Side-chain changes in a minibinder against a Lentzea DUF3558 protein

The site on this DUF3558 domain-containing protein from Lentzea posed a problem of mixed chemistry. Arginines, acidic side chains, aromatic rings and backbone groups shared one surface, and a binder had to cover the greasy parts without stranding the polar ones. Nothing here was measured experimentally; all structures and binding effects were computed.

Target sequence: MNRPKAVDLKTLDPCTLVTPEVKTALGVRLATPGTPDPEYGAGSKACGNNYEDRTYSSAIHTLLNGGVDRLKRTVGEAELTPLQVAGYPAYLDQRETKNIGPACDIYIDAHDGQLLLVSAFAFAEPKATADGACAQATKLANAVGPVLATK

Starting binder, 69 residues: MKFTLDEVLDILEEKFDAKYKRYMNLVYKEVRKGGFSDLTEDEIIKKLEKLLEKYAKKYPGSKDKFLRR

Modelled complex:
Amino acid sequence: MNRPKAVDLKTLDPCTLVTPEVKTALGVRLATPGTPDPEYGAGSKACGNNYEDRTYSSAIHTLLNGGVDRLKRTVGEAELTPLQVAGYPAYLDQRETKNIGPACDIYIDAHDGQLLLVSAFAFAEPKATADGACAQATKLANAVGPVLATK
Amino acid sequence: MKFTLDEVLDILEEKFDAKYKRYMNLVYKEVRKGGFSDLTEDEIIKKLEKLLEKYAKKYPGSKDKFLRR
Repeated sequence: MNRPKAVDLKTLDPCTLVTPEVKTALGVRLATPGTPDPEYGAGSKACGNNYEDRTYSSAIHTLLNGGVDRLKRTVGEAELTPLQVAGYPAYLDQRETKNIGPACDIYIDAHDGQLLLVSAFAFAEPKATADGACAQATKLANAVGPVLATK
Repeated sequence: MKFTLDEVLDILEEKFDAKYKRYMNLVYKEVRKGGFSDLTEDEIIKKLEKLLEKYAKKYPGSKDKFLRR
């Protein structure tokens, strides 16, 4: 696939992608390590992000339980919008969940069998929308994607 | 000591794991109803934790699409 640089996510702490420069550019107030989610594969790591503007929150996860092929099988190609993030193939899933609010997931094809997941979620409405969640997730993905390429 | 809405939300953001970010809208709606300002910080953390655990059990978002297939 057309990756600028395959990055093995097994040892990556996703909070290292949220550099001071990224924090300044996006108004990130907090970038906090999270407990690994075993359903994302052994060794998966997370970074929770909150902003000065509380409309959305976000998280970045390393997914070690399958790559693009698994993503397309489980989520489905019809629900995924392909895009490029810092030259990486990526896939966007806009989510409208009636119980937890608008959200958006961007899966970045970082390595065979591994994805970097950048998500944004509604927080303190009323301004949150699914389009807005996707805009927020896209901004974060585009900000951290170049940093990913340096790992 | 009395905690404002913003201070309770600061605690929510600072004390809880990345896996809970998807539930913050639900917790925010509960915090807006009141009942947090008269609590100690430890009591606020415990009350928020109970809400987050409840919502994570009820709406296990990580299993909606990617993991359930």

The starting design, which served as the first lead, met the target with its first helix, the connecting loop, its second helix and a looped C-terminal tail.

The first mutant carried L12V and K21R. Leu12, in helix 1, had rested on target Phe123, while Lys21, in helix 2, lay against target Gly48 and Phe121 and hydrogen-bonded to Asn50 and Ser57. The pair was predicted to be binding-neutral and was not kept. Val12 made no lasting contact, and Arg21 leaned on target Asn50 and hydrogen-bonded to Thr32, so new contacts may have offset lost ones.

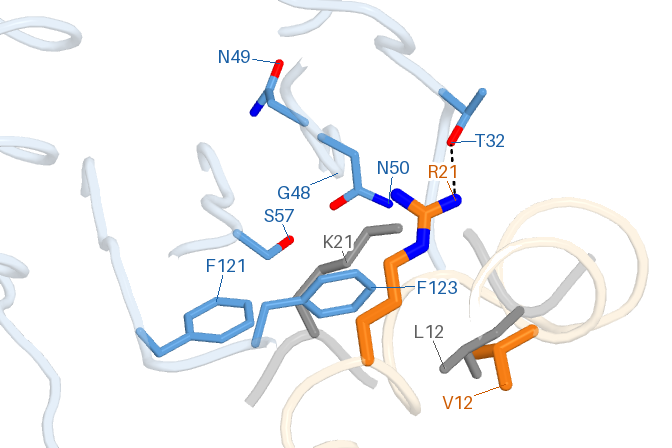
K21R and L12V near target Thr32, Asn50, Phe121 and Phe123, with old side chains gray, new ones orange and target residues blue. Here and below, any dashes link polar atoms that lie close in one sampled model; a bond that most other predictions lack is treated as absent in the text.

L9D and D10I altered helix 1, where Leu9 packed against target Arg54 and Phe123 and Asp10 formed salt bridges with target Arg29 and Arg54. This mutant's predicted affinity sank far below the current lead's. No reliable binding pose emerged. Swapping the greasy and acidic positions plausibly mismatched both with their partners.

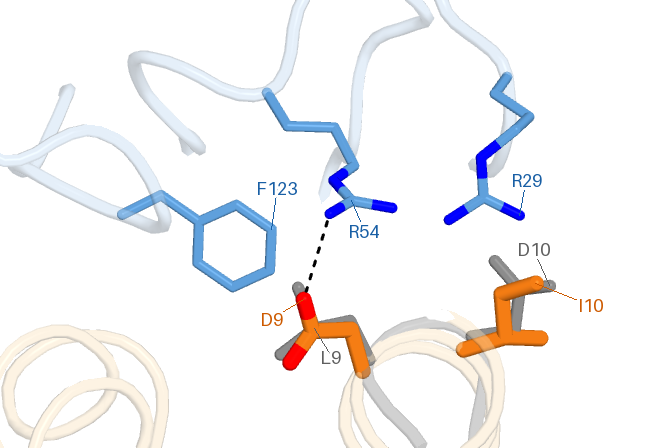
L9D and D10I with target Arg29, Arg54 and Phe123.

E13I came with Y28F. Glu13, in helix 1, had paired with target Arg29 and Arg54 while touching Asn50 and Phe123; Tyr28, in helix 2, lay on target Phe123 and Ala124. Put simply, the changes made the modelled binder stick much less tightly. Ile13 kept the packing but lost the salt bridges, the likeliest cost, although Phe28 also lost touch with target Phe123.

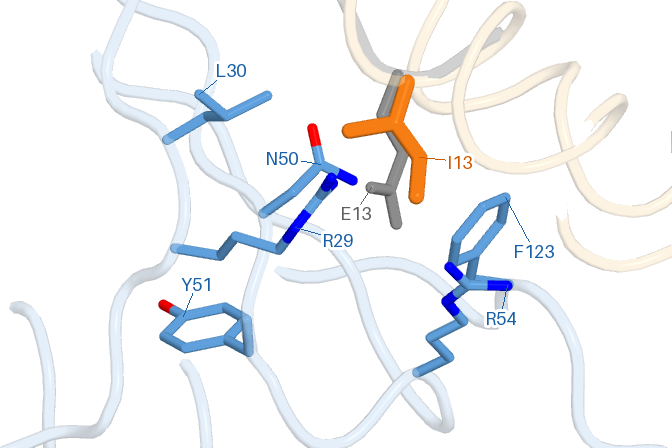
E13I with target Arg29, Asn50, Arg54 and Phe123.

The next mutant combined L9Q, N25F and F66V. Leu9 had covered target Arg54 and Phe123, Asn25 in helix 2 had hydrogen-bonded to the Phe123 backbone, and the tail's Phe66 had sat in a pocket including target Leu63, Leu71, Val75 and Leu115. Relative to the current lead, the mutant was predicted to bind far worse. Its placement was uncertain. Weakening widely separated hydrophobic contacts could explain the result, but no single change could be blamed.

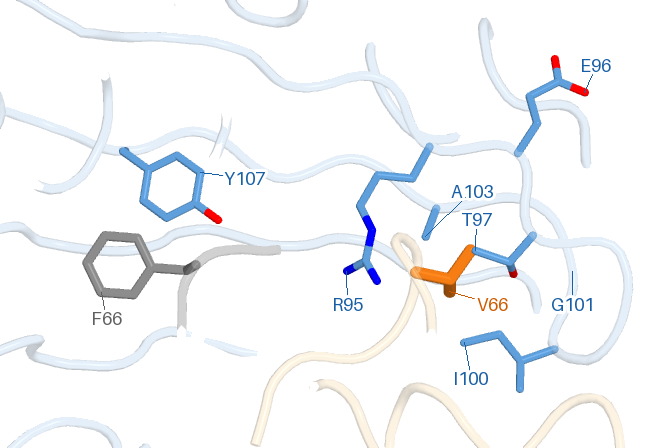
F66V, laid onto the earlier design's pose, near target Arg95, Thr97, Ile100 and Tyr107.

E14K and D64E changed two acids. Glu14, in helix 1, had paired with target Arg29 and touched Leu30, and Asp64, in the tail, had paired with target Arg95. The combination was computed to be neutral for binding and was set aside. Lys14 only grazed target Arg29, while Glu64 hydrogen-bonded to target Thr97 and touched Ile100. The original salt bridges seemed dispensable, or else the new contacts compensated.

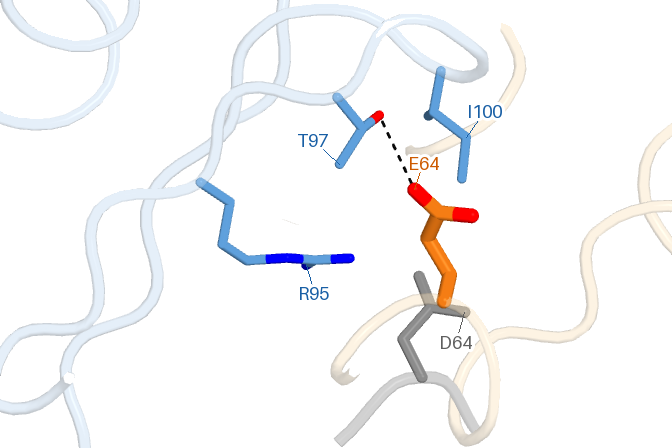
D64E with target Arg95, Thr97 and Ile100.

Y59F and K63S lay in the C-terminal loop, where Tyr59 rested on target Asn99 and Ile100 and Lys63 had no persistent partner. The mutant's predicted affinity rose above the current lead's, and both changes were carried forward. Phe59 kept the same partners and Ser63 had none, so their own contacts did not explain the gain. The tail may have settled better, since binder Asp64 and Phe66 now reached target Tyr40.

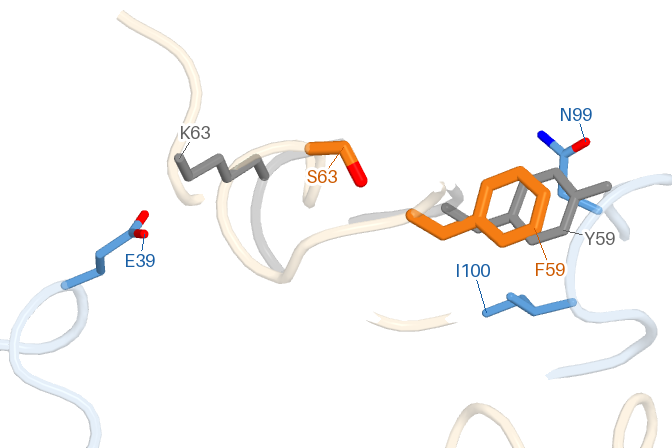
Y59F and K63S with target Glu39, Asn99 and Ile100.

L12E and R22A replaced the leucine on target Phe123 and a helix 2 arginine that packed on target Phe121, close to the like charge of Arg95. In the prediction, they made the binder hold on far less tightly. No trustworthy pose was found. Any relief from repulsion was perhaps outweighed by putting a charge beside one aromatic ring and uncovering another.

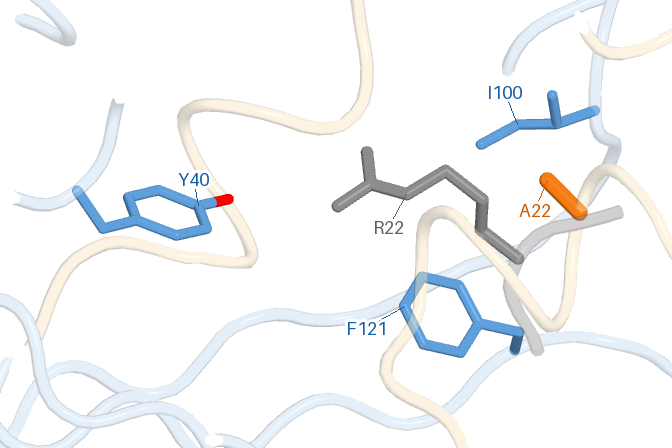
R22A, laid onto the earlier design's pose, with target Tyr40, Ile100 and Phe121.

R22Q and F66L changed that same arginine on target Phe121 and the ring lodged among target Tyr40, Leu63, Leu71, Tyr107 and Leu115. Against the current lead, this mutant was predicted to bind worse. Gln22 still packed on target Phe121, but Leu66 had no stable contact, and binder Asp64 and Leu67 let go of target Tyr40. Leucine was perhaps too small to hold the tail in the pocket.

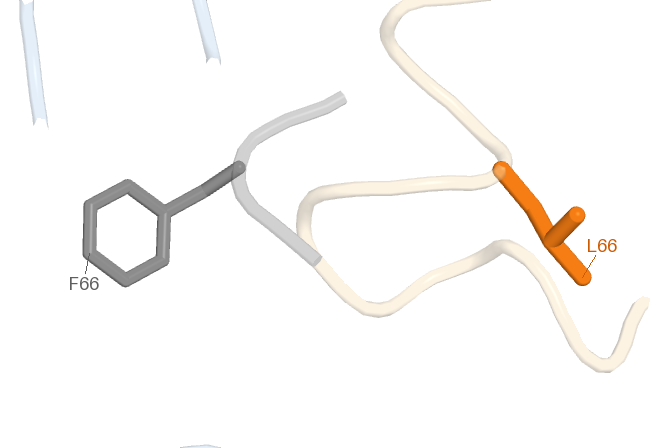
F66L, with the old binder laid onto the new pose and no target residue near enough to draw.

D10Y and E13M replaced helix 1 acids that each formed salt bridges with target Arg29 and Arg54. The pair was a large predicted loss for binding. The complex could not be modelled with confidence. Uncharged side chains presumably left the target's arginines short of counter-charge.

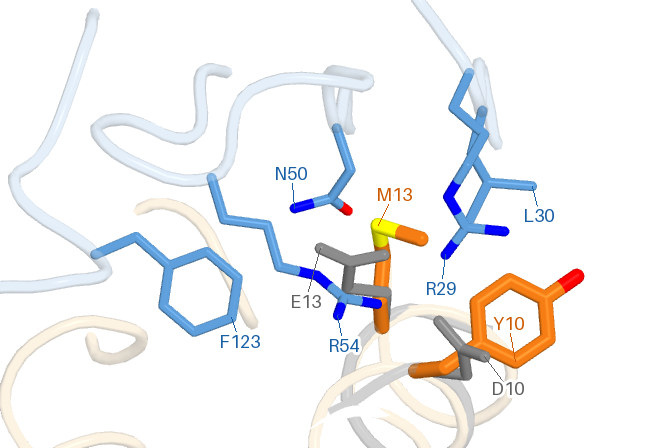
D10Y and E13M, laid onto the earlier design's pose, with target Arg29, Asn50, Arg54 and Phe123.

L12V returned, now with R68K. Leu12 had rested on target Phe123, and the tail's Arg68 had only brushed target Arg70 and Thr74. The mutant's computed affinity fell below the current lead's. Val12 hardly reached target Phe123, Lys68 found no regular partner, and binder Phe66 lost target Tyr40. Since L12V had appeared in a neutral mutant, suspicion fell on R68K, though the backgrounds differed.

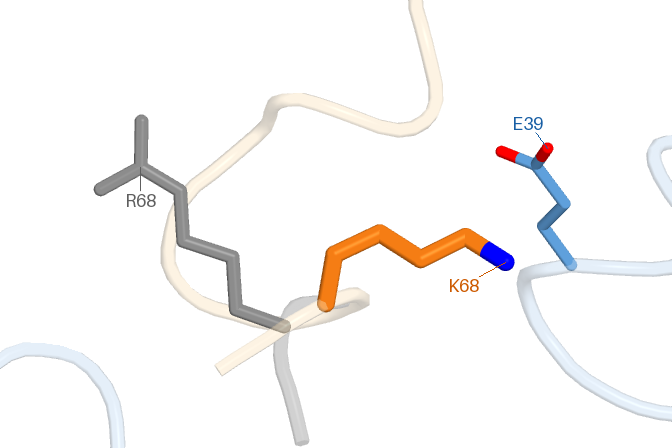
R68K near target Glu39.

E14I, K29A and L67M were tried together. Glu14 had contacted target Arg29 and Leu30, the binder's Lys29 in helix 2 had no settled contact, and the tail's Leu67 lay on target Glu39 and Tyr40. Simply put, the modelled binder stuck much less tightly. Ile14 kept only target Leu30, Ala29 stayed unengaged and Met67 retained its partners. The contacts explained little, as the salt bridge from position 14 had been lost before without a net penalty.

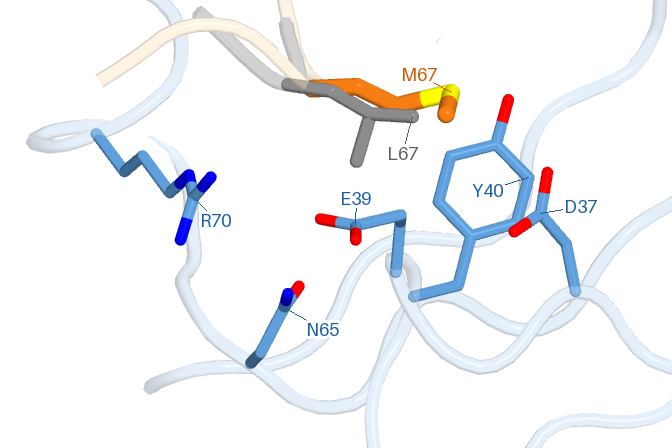
L67M with target Asp37, Glu39, Tyr40, Asn65 and Arg70.

E13D shortened the acid that reached target Arg29 and Arg54, and A18F enlarged a helix 2 residue that just skimmed the target around Gly34, Gly48 and Ala59. Compared with the current lead, the mutant was expected to bind far worse. Asp13 kept its salt bridges, and Phe18 packed on target Gly34, Thr35, Ala46, Ala59 and His61. The ring may have wedged helix 2 outward, since binder Lys21 lost its bond to target Ser57 and Arg22 left target Phe121.

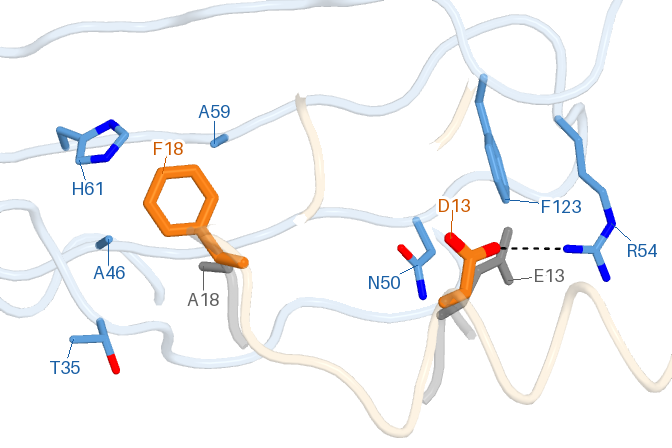
A18F and E13D with target Thr35, Ala46, Asn50, Arg54, Ala59 and His61.

K29R and F66I altered the binder's unengaged Lys29 and the ring in the target's Leu63 and Leu71 pocket. Together they were a predicted loss for binding. The new arginine also had no steady partner, and Ile66 touched only target Thr74. As with leucine, an aliphatic side chain seemed a poor substitute for the ring.

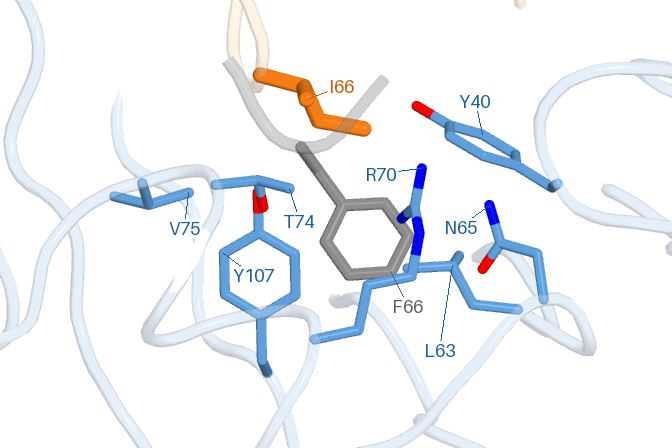
F66I with target Tyr40, Leu63, Arg70, Thr74 and Tyr107.

Y28T and F66W changed the tyrosine on target Phe123 and Ala124 and, again, the pocket phenylalanine. This mutant's computed affinity climbed above the current lead's, and both changes were kept. Thr28 preserved the packing and hydrogen-bonded to the target's Phe123 backbone, while binder Arg32 bonded to the Ala124 backbone. Trp66 stayed among target Tyr40, Leu63, Leu71 and Leu115 and added a hydrogen bond to Asn65. Either site could have supplied the gain by combining packing with a polar contact.

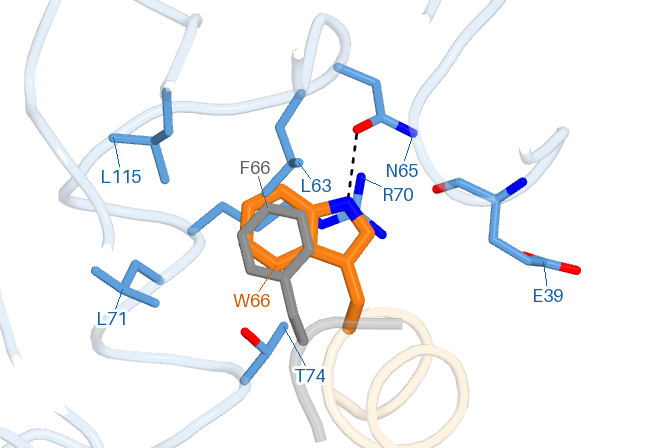
F66W with target Leu63, Asn65, Arg70, Leu71 and Leu115.

E14L, A18R and F59A followed. Glu14 had paired with target Arg29, Ala18 had lightly touched the surface near target Gly48, and Phe59 had covered target Asn99 and Ile100. The changes were predicted to make the binder stick less tightly. Leu14 only grazed target Asn50, and Ala59 lost target Ile100. Arg18 formed a salt bridge with target Asp105 and hydrogen bonds to Tyr40 and Ser119, but binder Asp17 lost contacts at target Gly34 and Thr35. Bulk at position 18 may again have displaced its neighbors.

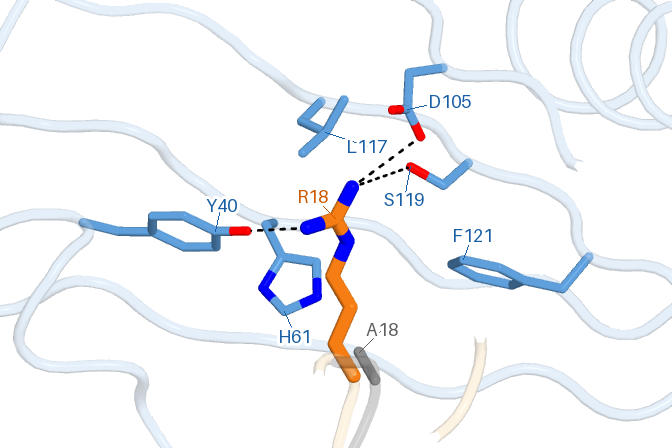
A18R, with the old binder laid onto the new pose, among target Tyr40, His61, Asp105, Ser119 and Phe121.

D10E lengthened an acid paired with target Arg54, and T28R replaced the threonine bonded to the target's Phe123 backbone. Relative to the current lead, the mutant was expected to bind worse. Glu10 kept the salt bridge, and Arg28 packed on target Phe123 and Ala124 without the hydrogen bond. Binder Leu9 also slipped off target Arg54 and Ala124, suggesting that the longer side chains disturbed a close fit.

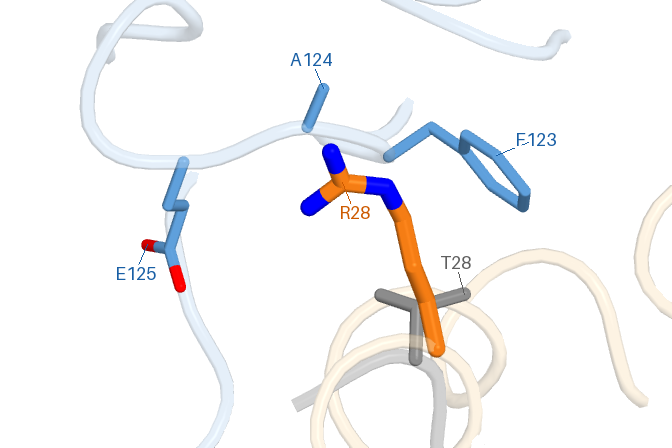
T28R with target Phe123, Ala124 and Glu125.

K21I, M24Y and N25Y all lay in helix 2. Lys21 had packed near target Gly48 and Phe121 and bonded to Asn50, Met24 had touched target Phe123, and Asn25 had touched target Gly101 and Ala122 and bonded to the Phe123 backbone. The trio was a predicted gain for binding and was carried forward. Ile21 stayed on target Gly48 and Phe121, and Tyr24 on Phe123. Tyr25 spread across target Gly101, Pro102, Ala122, Phe123 and Pro126, hydrogen-bonding to the Pro126 backbone. Broader coverage of these nonpolar loops was a likely reason, though no change was isolated.

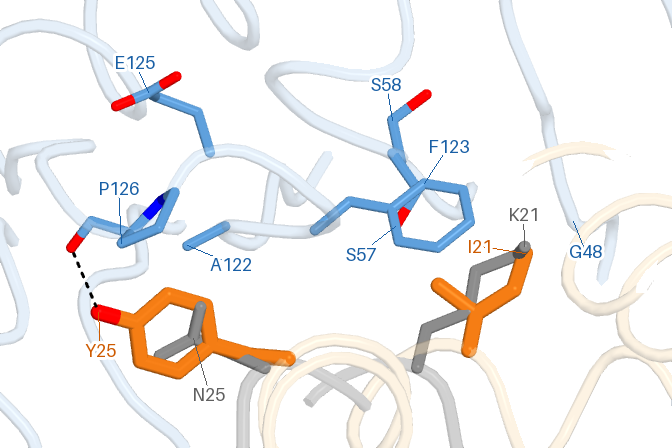
K21I and N25Y with target Gly48, Ala122, Phe123 and Pro126.

Y25D and W66Q replaced the tyrosine spanning the target's Pro102 and Pro126 loops and the tryptophan in its leucine-lined pocket. The mutant's predicted affinity dropped below the current lead's. Asp25 touched only target Ala122, and Gln66 made no durable contact. Smaller polar side chains apparently could not replace the rings' buried surface.

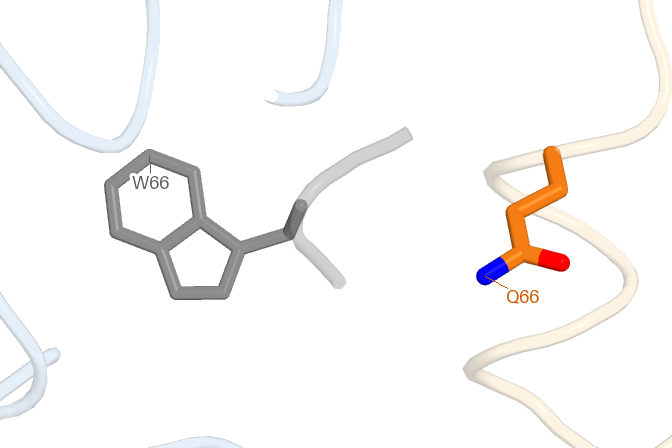
W66Q, with the old binder laid onto the new pose and no target residue close enough to show.

The best design overall carried K21I, M24Y, N25Y, Y28T, Y59F, K63S and F66W. It was predicted to bind far better than the start, with a confidently modelled interface.

Final binder: MKFTLDEVLDILEEKFDAKYIRYYYLVTKEVRKGGFSDLTEDEIIKKLEKLLEKYAKKFPGSSDKWLRR

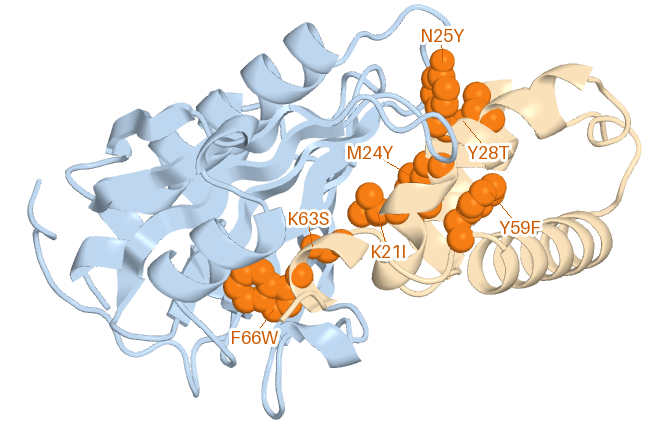
The final complex, with the target pale blue, the binder pale orange and side chains that differ from the start as orange spheres.

Every mutant combined changes, so preferences at single positions remained inferences. In helix 1, the predictions favored acids facing target Arg29 and Arg54, especially Glu13, supported by Asp6 and Asp10, with nonpolar residues at 9 and 12 near target Phe123. The charge of Glu14 appeared less important. In helix 2, they favored a small residue at 18, Ile21 and a long side chain at 22 on target Phe121, tyrosines at 24 and 25 around target Phe123 and Pro126, and a compact threonine at 28. In the C-terminal loop, they favored phenylalanine at 59 against target Ile100 and an aromatic anchor at 66, tryptophan in the best design, among target Tyr40, Leu63, Leu71 and Leu115.

The predictions argued against removing the charge at 10 or 13, putting polar residues at 9 or 12, and shrinking the rings at 25 or 66. They also argued against bulk at 18, where even extensive new contacts came with weaker modelled binding.